The target is a glutaredoxin family protein from Rhodocyclales.

Target sequence: MAALRVLIHEWCHLCHDLLTDLAPVARELELSVEVVDLAGEPELEARWGEFVPVVMAGDKALCHYHLDADAVRAHFRNFR

Starting antibody Fv, numbered sequentially along each chain: VH: EVQLVESGGGLVQPGGSLRLSCAASGFTFSDTDMTWVRQAPGKGLEWVSVIDTDGDTDYADSVKGRFTISRHNSKNTLFLQMNSLRAEDTAVYYCARDIMKGVFDVWGQGTTVTVSS VL: DIQMTQSPSSLSASVGDRVTITCRASQSIGDGLNWYQQKPGKAPKLLIFASVLRKTGAPSRFSGSGSGTDFTLTISSLQPEDFATYYCQQDDKDSPVTFGQGTKLEIK

Structure prediction before any mutation:
């Protein structure tokens, strides 16, 4: 199953909104989504903290702050 | 490290009162909604009450008018004042962090309340 | 209030089995469905929220699916530490939080 990670910080309001928007897209594309709070991840917080929430595929950031569903769909289109 | 620790449980007679405390650490308590959930012996989970960051509260119908949730943000502490206790209030009481209006990601170990003659 | 009904109430399974637990809401809750694991004598642990989003710490063998009224938790290959009771819970903003009655997963 193809996978996403979403990096968040202390469940911020933008984080909540992005996750709410992501759930139906993840279901549509049958993606496994893991949600990571950077509060316990000092290396990731140093690198990504100013950009949270971030939608990641592996090491690649697909979008941040607001969900870009087309970017997510485009990324996984080539996996078929 | 996020931690929640409940205390104040015990044995109490019907009609009595008890105050539960929940000590929080490892997160910004004042920015976080908090909830109480209980579990009667051998039974499932039952939501009890929530308090938001503005101090607004809500309660399950089964406890309305008898229980009061409150918070002391400078001491990182959540409270549940339980009055007019009944046998059916017998349960383990958990406090939990509410991260998305009903998503409970961290729970304490629970404190046991027994209401018995 | 929204009633949450889990099926089955209990089941027995072997290590390595694929296990499916279902949860039905009495009215539509969109994606507002969460799954918890509880081991005896321990507090519940969040696994899945918003129907399909897995919280870090929950093993990747756990997945959630469904929306509206019918939801499923799947364990792709059961491990010894997965024997527990599982609860679904709705968080629809228009009604009080309610939990399903639980599904006890036992070793066969």
């Amino acid at each position: 199953m193809a996978a996403l990670r979403v990096l968040i910080h202390e469940w911020c309001h933008l984080c909540h909104d992005l996750l709410t928007d992501l759930a139906p897209v993840a279901r549509e594309l049958e993606l496994s989504v893991e949600v990571v709070d950077l509060a316990g991840e000092p290396e990731l917080e140093a690198r990504w903290g100013e950009f949270v929430p971030v939608v990641m595929a592996g090491d690649k950031a697909l979008c941040h702050y607001h969900l870009d569903a087309d970017a997510v769909r485009a990324h996984f289109r080539n996996f078929r | 490290e996020v931690q929640l620790v409940e205390s104040g449980g015990g044995l109490v007679q019907p009609g009595g009162s008890l105050r539960l405390s929940c000590a929080a650490s490892g997160f910004t308590f004042s920015d976080t909604d908090m909830t109480w959930v209980r579990q009667a012996p051998g039974k499932g989970l039952e939501w009890v009450s929530v308090i938001d960051t503005d101090g607004d509260t809500d309660y399950a119908d089964s406890v309305k008018g008898r229980f009061t949730i409150s918070r002391h943000n400078s001491k990182n502490t959540l409270f549940l004042q339980m009055n007019s206790l009944r046998a059916e209030d017998t349960a383990v009481y958990y406090c939990a962090r509410d991260i998305m209006k009903g998503v409970f990601d961290v729970w304490g170990q629970g404190t046991t309340v027994t209401v018995s003659s | 209030d929204i009633q949450m009904t889990q099926s089955p109430s209990s089941l027995s399974a072997s290590v390595g089995d694929r296990v499916t637990i279902t949860c039905r809401a009495s009215q539509s809750i969109g994606d507002g469905l969460n799954w918890y694991q509880q081991k005896p004598g321990k507090a519940p642990k969040l696994l899945i929220f918003a129907s399909v989003l897995r919280k870090t710490g929950a093993p990747s063998r756990f997945s959630g699916s469904g929306s509206g009224t019918d939801f499923t938790l799947t364990i792709s290959s059961l491990q010894p530490e997965d024997f527990a009771t599982y609860y679904c819970q709705q968080d629809d903003k228009d009604s009080p939080v309610t939990f399903g009655q639980g599904t006890k997963l036992e070793i066969k």

All structures and outcomes here are computed predictions, with no binding measured.

## Trial 1

VH M100 rests on target W11, H16 and L19, VL L53 touches target L19 and V33, and VH D33 has no steady contact. What do VH D33V, VH M100F and VL L53Y do?

Result: The variant comes out far behind in the prediction. It cannot be placed reliably on the target, so no contacts explain the loss. The starting design remains the baseline.

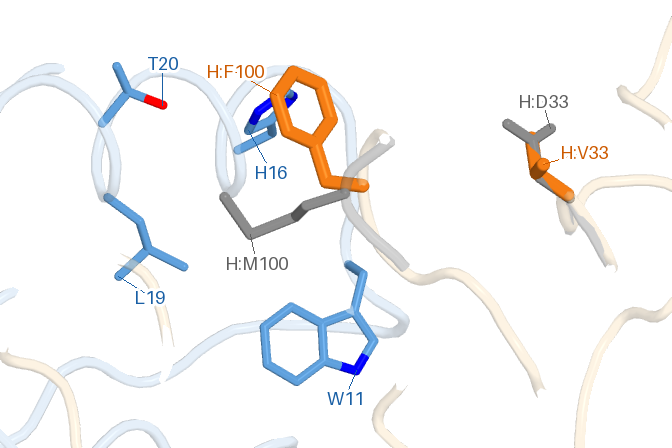
VH M100F and D33V overlaid on the earlier pose, with old side chains gray, new ones orange, and target W11, H16 and L19 blue. Here and below, any dashes link polar atoms that lie close in one sampled model; the description keeps to bonds found in a majority of the models.

## Trial 2

VL V52 touches target A23, VL L53 meets L19 and V33, and VL K55 grazes V35. How do VL V52I, L53Y and K55L fare?

Result: The set is predicted to be beneficial and becomes the baseline. VL Y53 lies against target L19, A23, V33 and V35 and hydrogen-bonds to the backbone of L19 and A23. VL I52 extends to target R27 and VL L55 reaches W11, while VH M100 loses L19. Tyrosine plausibly suits a greasy patch edged by backbone polar groups, though no mutation is isolated.

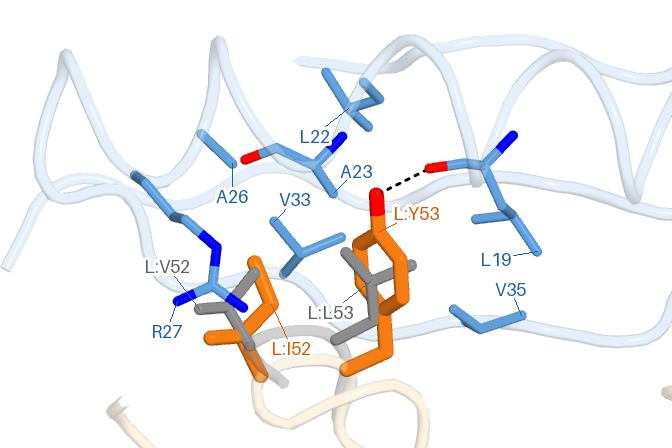
VL L53Y and V52I beside target L19, A23, R27, V33 and V35.

## Trial 3

VL D31 forms a salt bridge with target R27, VL F49 covers W11, L19 and V35, and VL Y53 spans the target's helix and strand. What follows from VL D31E, F49E and Y53G?

Result: They are predicted to be strongly deleterious. No dependable pose emerges, probably because two rings are stripped from a hydrophobic surface and a charge is set against it.

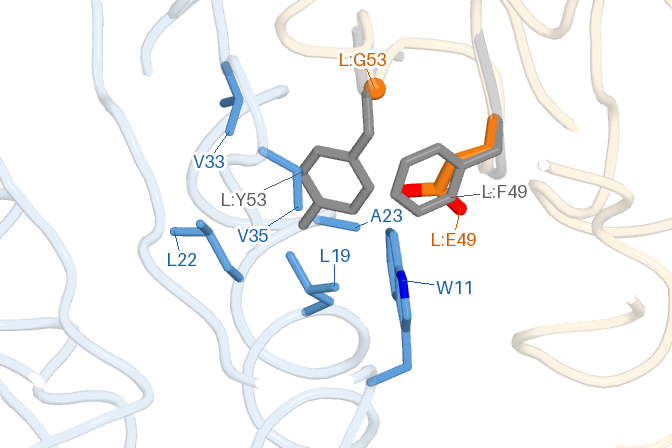
VL F49E and Y53G overlaid on the earlier pose near target W11, L19 and V35.

## Trial 4

What about VH M100A with VL I52V and K93E? VH M100 contacts target W11 and H16, VL I52 contacts A23 and R27, and VL K93 has no steady partner.

Result: This design falls far behind in the prediction. VH A100 only brushes target H16, and VL V52 only brushes R27 and V33. The shorter side chains likely leave the interface underfilled.

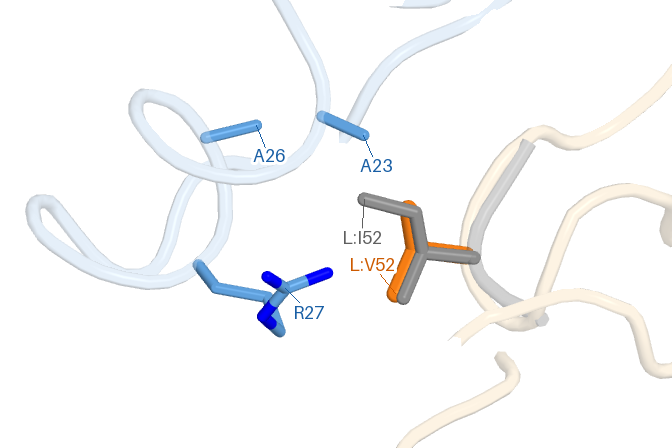
VL I52V with target A23, A26 and R27.

## Trial 5

VH R97 grazes target W11, VH I99 rests on W11 and makes a backbone hydrogen bond to H16, and VL D31 pairs with R27. Where do VH R97S, VH I99F and VL D31E lead?

Result: The combination is predicted to be deleterious. VL E31 keeps the salt bridge, and VH F99 meets target I8, E10 and H16. Target W11 trades VH M100, VL F49 and VL L55 for VH F27 and T32, a rearrangement that may cost more than it gains.

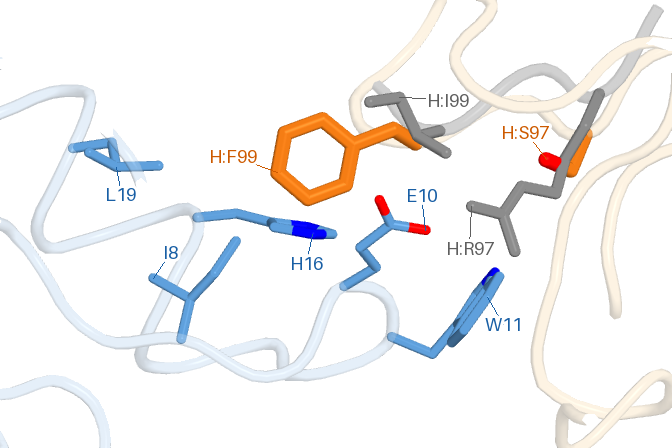
VH I99F and R97S near target I8, E10, W11 and H16.

## Trial 6

VH I99 and M100 both engage target W11 and H16, while VH D33 lacks a steady contact. What happens with VH D33V, I99L and M100F?

Result: The variant comes out ahead in the prediction and becomes the baseline. VH V33 now meets target W11, VH L99 covers I8 and E10, and VH F100 nestles against I8, C15, H16 and L19. VH R97 gains salt bridges to target E10 and D37, although VH D105 nears the like-charged D37, and VL F49 and L55 release W11. Broader hydrophobic coverage and charge pairing may explain the gain. All the mutations of trial 1 are now present, so their effect evidently depends on the surrounding residues.

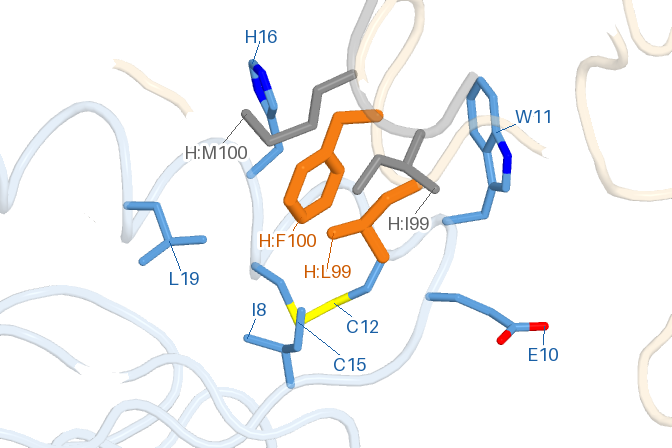
VH M100F and I99L among target I8, E10, C15, H16 and L19.

## Trial 7

VH L99 touches target I8 and E10, and VL L55 skims V35. VL R54 pairs backbones with target V33 and V35 and forms a salt bridge with E34. How do VH L99M, VL R54K and VL L55K compare?

Result: They land far behind in the prediction. With no trustworthy pose the cause is unclear, but conserving the charge at VL 54 does not protect this combination.

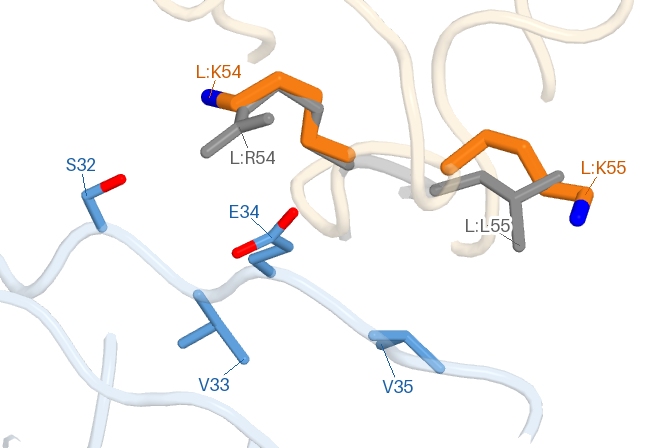
VL R54K and L55K overlaid on the earlier pose by target V33, E34 and V35.

## Trial 8

VH D98 lightly touches target W11, VL L55 skims V35, and VL D31 pairs with R27. What comes of VH D98R, VL D31N and VL L55Y?

Result: The effect is predicted to be strongly deleterious, and the pose becomes uncertain. Removing the charge facing target R27 could contribute, as could reversing the one at VH 98.

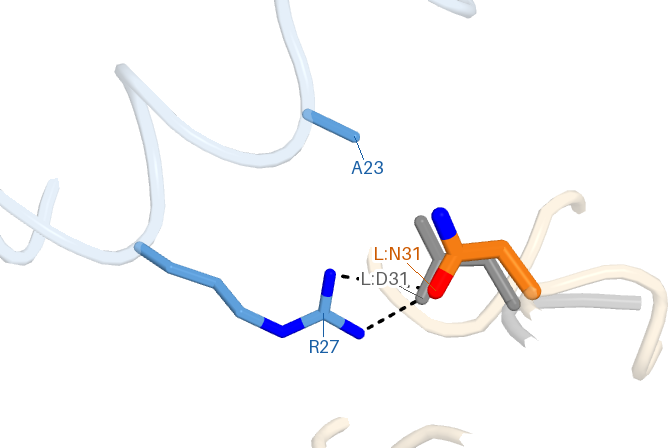
VL D31N with target A23 and R27.

## Trial 9

Suppose the mutations are VH D31T, VH R97G and VL Y53L. VH D31 grazes target W11, VH R97 pairs with E10 and D37, and VL Y53 fills the patch around L19 while bonding to the helix backbone. Which way does this go?

Result: It comes out behind in the prediction. VH G97 has no steady contact, and VH D105 approaches the like-charged target E10. VL L53 retains target L19, V33 and V35 but loses the hydrogen bonds. The missing polar contacts probably matter.

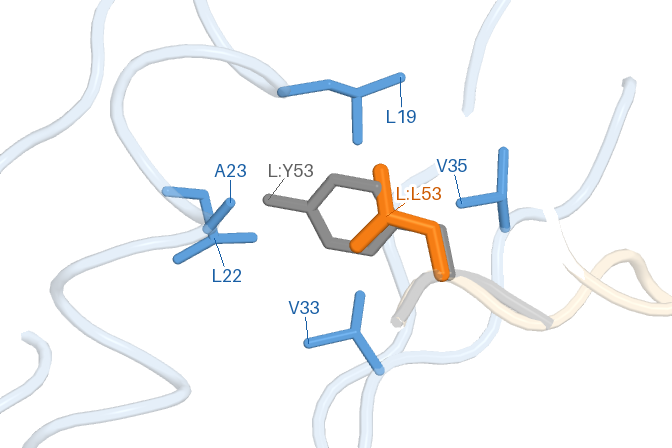
VL Y53L against target L19, L22, A23, V33 and V35.

## Trial 10

VH L99 sits on target I8 and E10, VL D31 pairs with R27, and VL I52 touches A23 and R27. What do VH L99I, VL D31N and VL I52L change?

Result: Together they are predicted to be deleterious. VH I99 shifts to target W11 and H16, VL L52 adds V33, and VL N31 holds R27 by a hydrogen bond alone. The lost charge pair or the altered branching may be responsible.

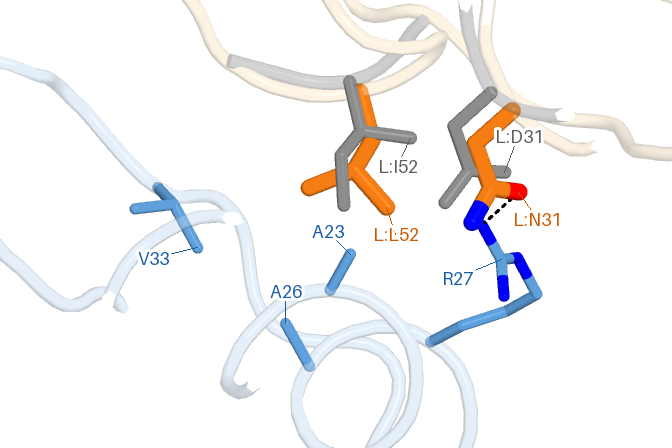
VL I52L and D31N near target A23, R27 and V33.

## Trial 11

VL G32, D91 and K93 make no lasting contact with the target. What is the effect of VL G32N, D91S and K93E?

Result: The set is predicted to be about neutral, and the baseline stays. The new residues do not engage the target either, which likely explains the tolerance.

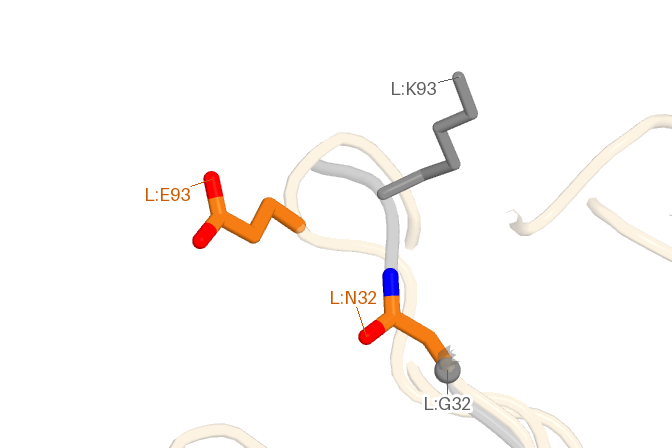
VL K93E and G32N, with the old binder overlaid on the new pose and no target residue close enough to draw.

## Trial 12

In CDR-H3, VH D98 grazes target W11 and VH K101 leans on it. How do VH D98E and K101P perform?

Result: The pair comes out ahead in the prediction and joins the baseline. Both new residues press against target W11. Glutamate's extra methylene may improve reach, and proline may steady the loop, but their contributions cannot be separated.

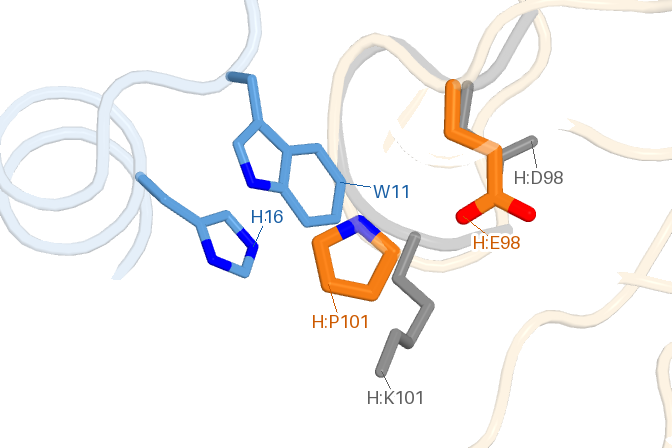
VH K101P and D98E beside target W11 and H16.

## Trial 13

VH F100 contacts target I8, C15, H16 and L19, VL F49 covers L19 and V35, and VL T56 hydrogen-bonds to E34 and V35. What about VH F100Y, VL F49W and VL T56S?

Result: These are predicted to be strongly deleterious. VH Y100 loses target I8 and C15, VL W49 keeps the same partners, and VL S56 hydrogen-bonds only through its backbone. Bonds from VH L99 to target W11 and VL S51 to R27 also vanish. The added hydroxyl at VH 100 may fit poorly in a largely nonpolar site.

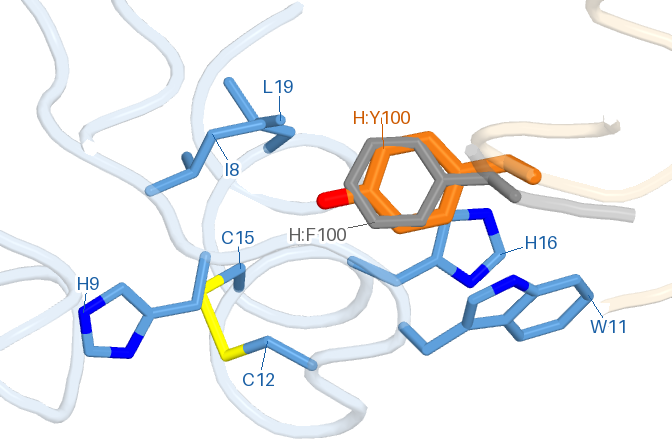
VH F100Y among target I8, C15, H16 and L19.

## Trial 14

VH P101 rests on target W11, VL I52 on A23 and R27, and VL T56 bonds to E34 and V35. Where do VH P101M, VL I52H and VL T56V leave the design?

Result: It ends up far behind in the prediction. VH M101 still meets target W11, but VL H52 makes only glancing contact, and VL S51 and G66 lose their bonds to target R27. VL V56 mimics threonine's shape without its hydroxyl, so lost hydrogen bonds are a likely cost.

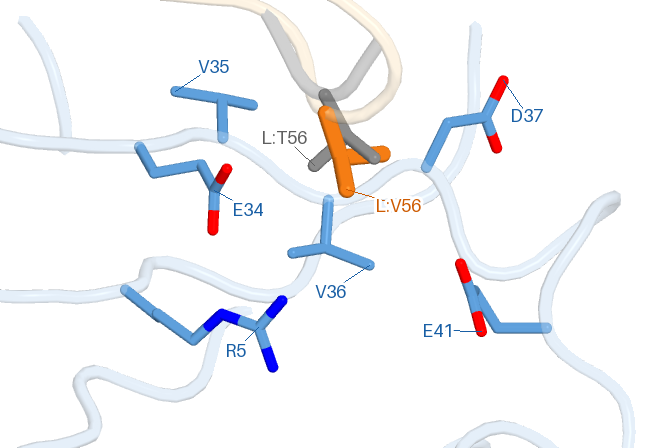
VL T56V alongside target E34, V35 and V36.

## Trial 15

Target R27 receives a salt bridge from VL D31, a hydrogen bond from VL S51 and packing from VL I52. What happens under VL D31N, S51R and I52V?

Result: The trio is predicted to be strongly deleterious, with no reliable placement. Removing an acid and adding an arginine near target R27 plausibly turns attraction into repulsion.

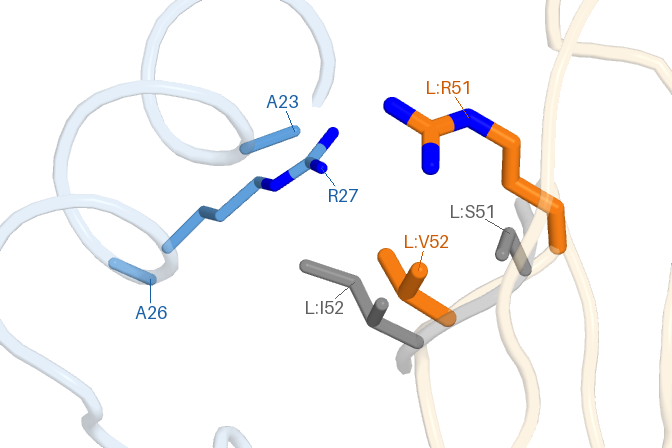
VL I52V and S51R near target A23, A26 and R27.

## Trial 16

How do VL L55I and T56E fare, given that VL L55 skims target V35 and VL T56 hydrogen-bonds to E34 and V35?

Result: They come out far behind in the prediction. VL I55 still skims target V35. VL E56 keeps the backbone pairing but loses the side-chain bonds and approaches target E41, suggesting that an acid is unwelcome on this acidic edge.

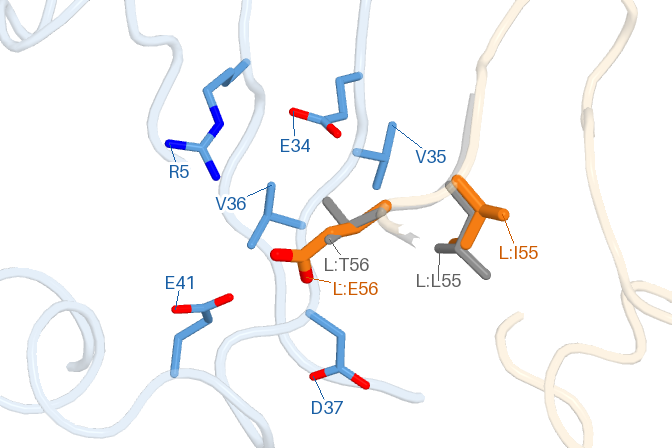
VL T56E and L55I with target E34, V35, V36 and E41.

## Trial 17

VH R97 touches target E10 and pairs with D37, while VL D31 and I52 both engage target R27. What do VH R97A, VL D31L and VL I52L bring?

Result: The change is predicted to be strongly deleterious. VH A97 has no steady contact, VL L31 and L52 touch only target A23, and VL S51 and G66 release R27. Losing salt bridges on both chains is the probable cause.

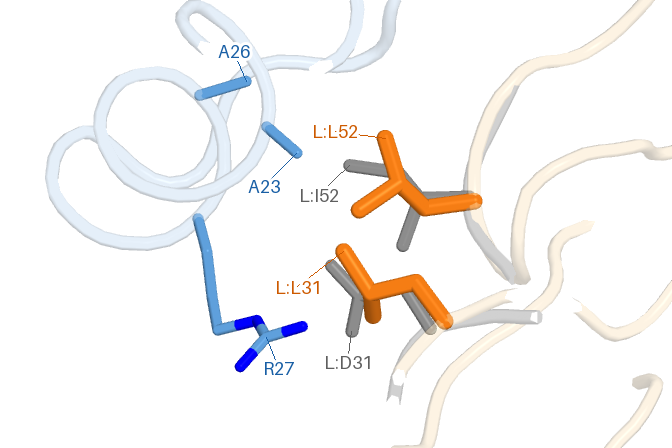
VL I52L and D31L beside target A23, A26 and R27.

## What the target wants

The best design is the baseline from trial 12, far ahead of the start in the prediction and with a confidently modelled interface. It carries VH D33V, D98E, I99L, M100F and K101P, and VL V52I, L53Y and K55L.

Final sequence: VH: EVQLVESGGGLVQPGGSLRLSCAASGFTFSDTVMTWVRQAPGKGLEWVSVIDTDGDTDYADSVKGRFTISRHNSKNTLFLQMNSLRAEDTAVYYCARELFPGVFDVWGQGTTVTVSS VL: DIQMTQSPSSLSASVGDRVTITCRASQSIGDGLNWYQQKPGKAPKLLIFASIYRLTGAPSRFSGSGSGTDFTLTISSLQPEDFATYYCQQDDKDSPVTFGQGTKLEIK

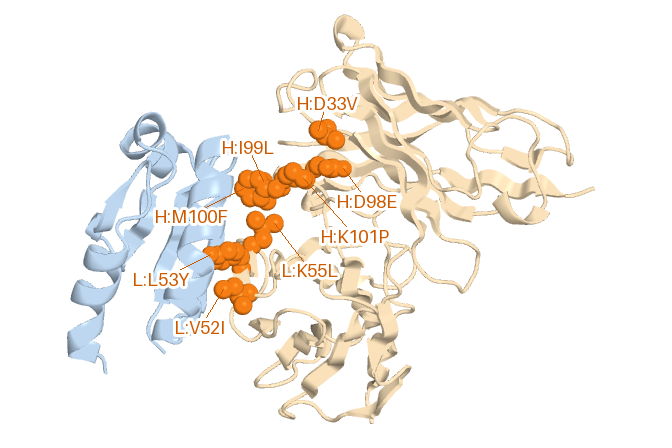
The final complex, with the target pale blue, the binder pale orange and the mutated side chains as orange spheres.

Since mutations come in groups, preferences at single positions are inferences. The predictions favor aromatic cover around target L19: phenylalanine at VH 100 and VL 49, and tyrosine at VL 53, where the hydroxyl can reach the helix backbone. They also favor VH L99 on target I8 and E10, VL I52 on A23 and R27, and VH V33, E98 and P101 around W11.

Around this core, the favored polar partners are VL D31 and S51 for target R27, VH R97 for target D37, and VL R54 and T56, which pair with the target's strand and hold its E34. The predictions argue against shrinking the packed side chains, removing those salt bridges, giving up threonine at VL 56, or adding like charges near target R27 or E41.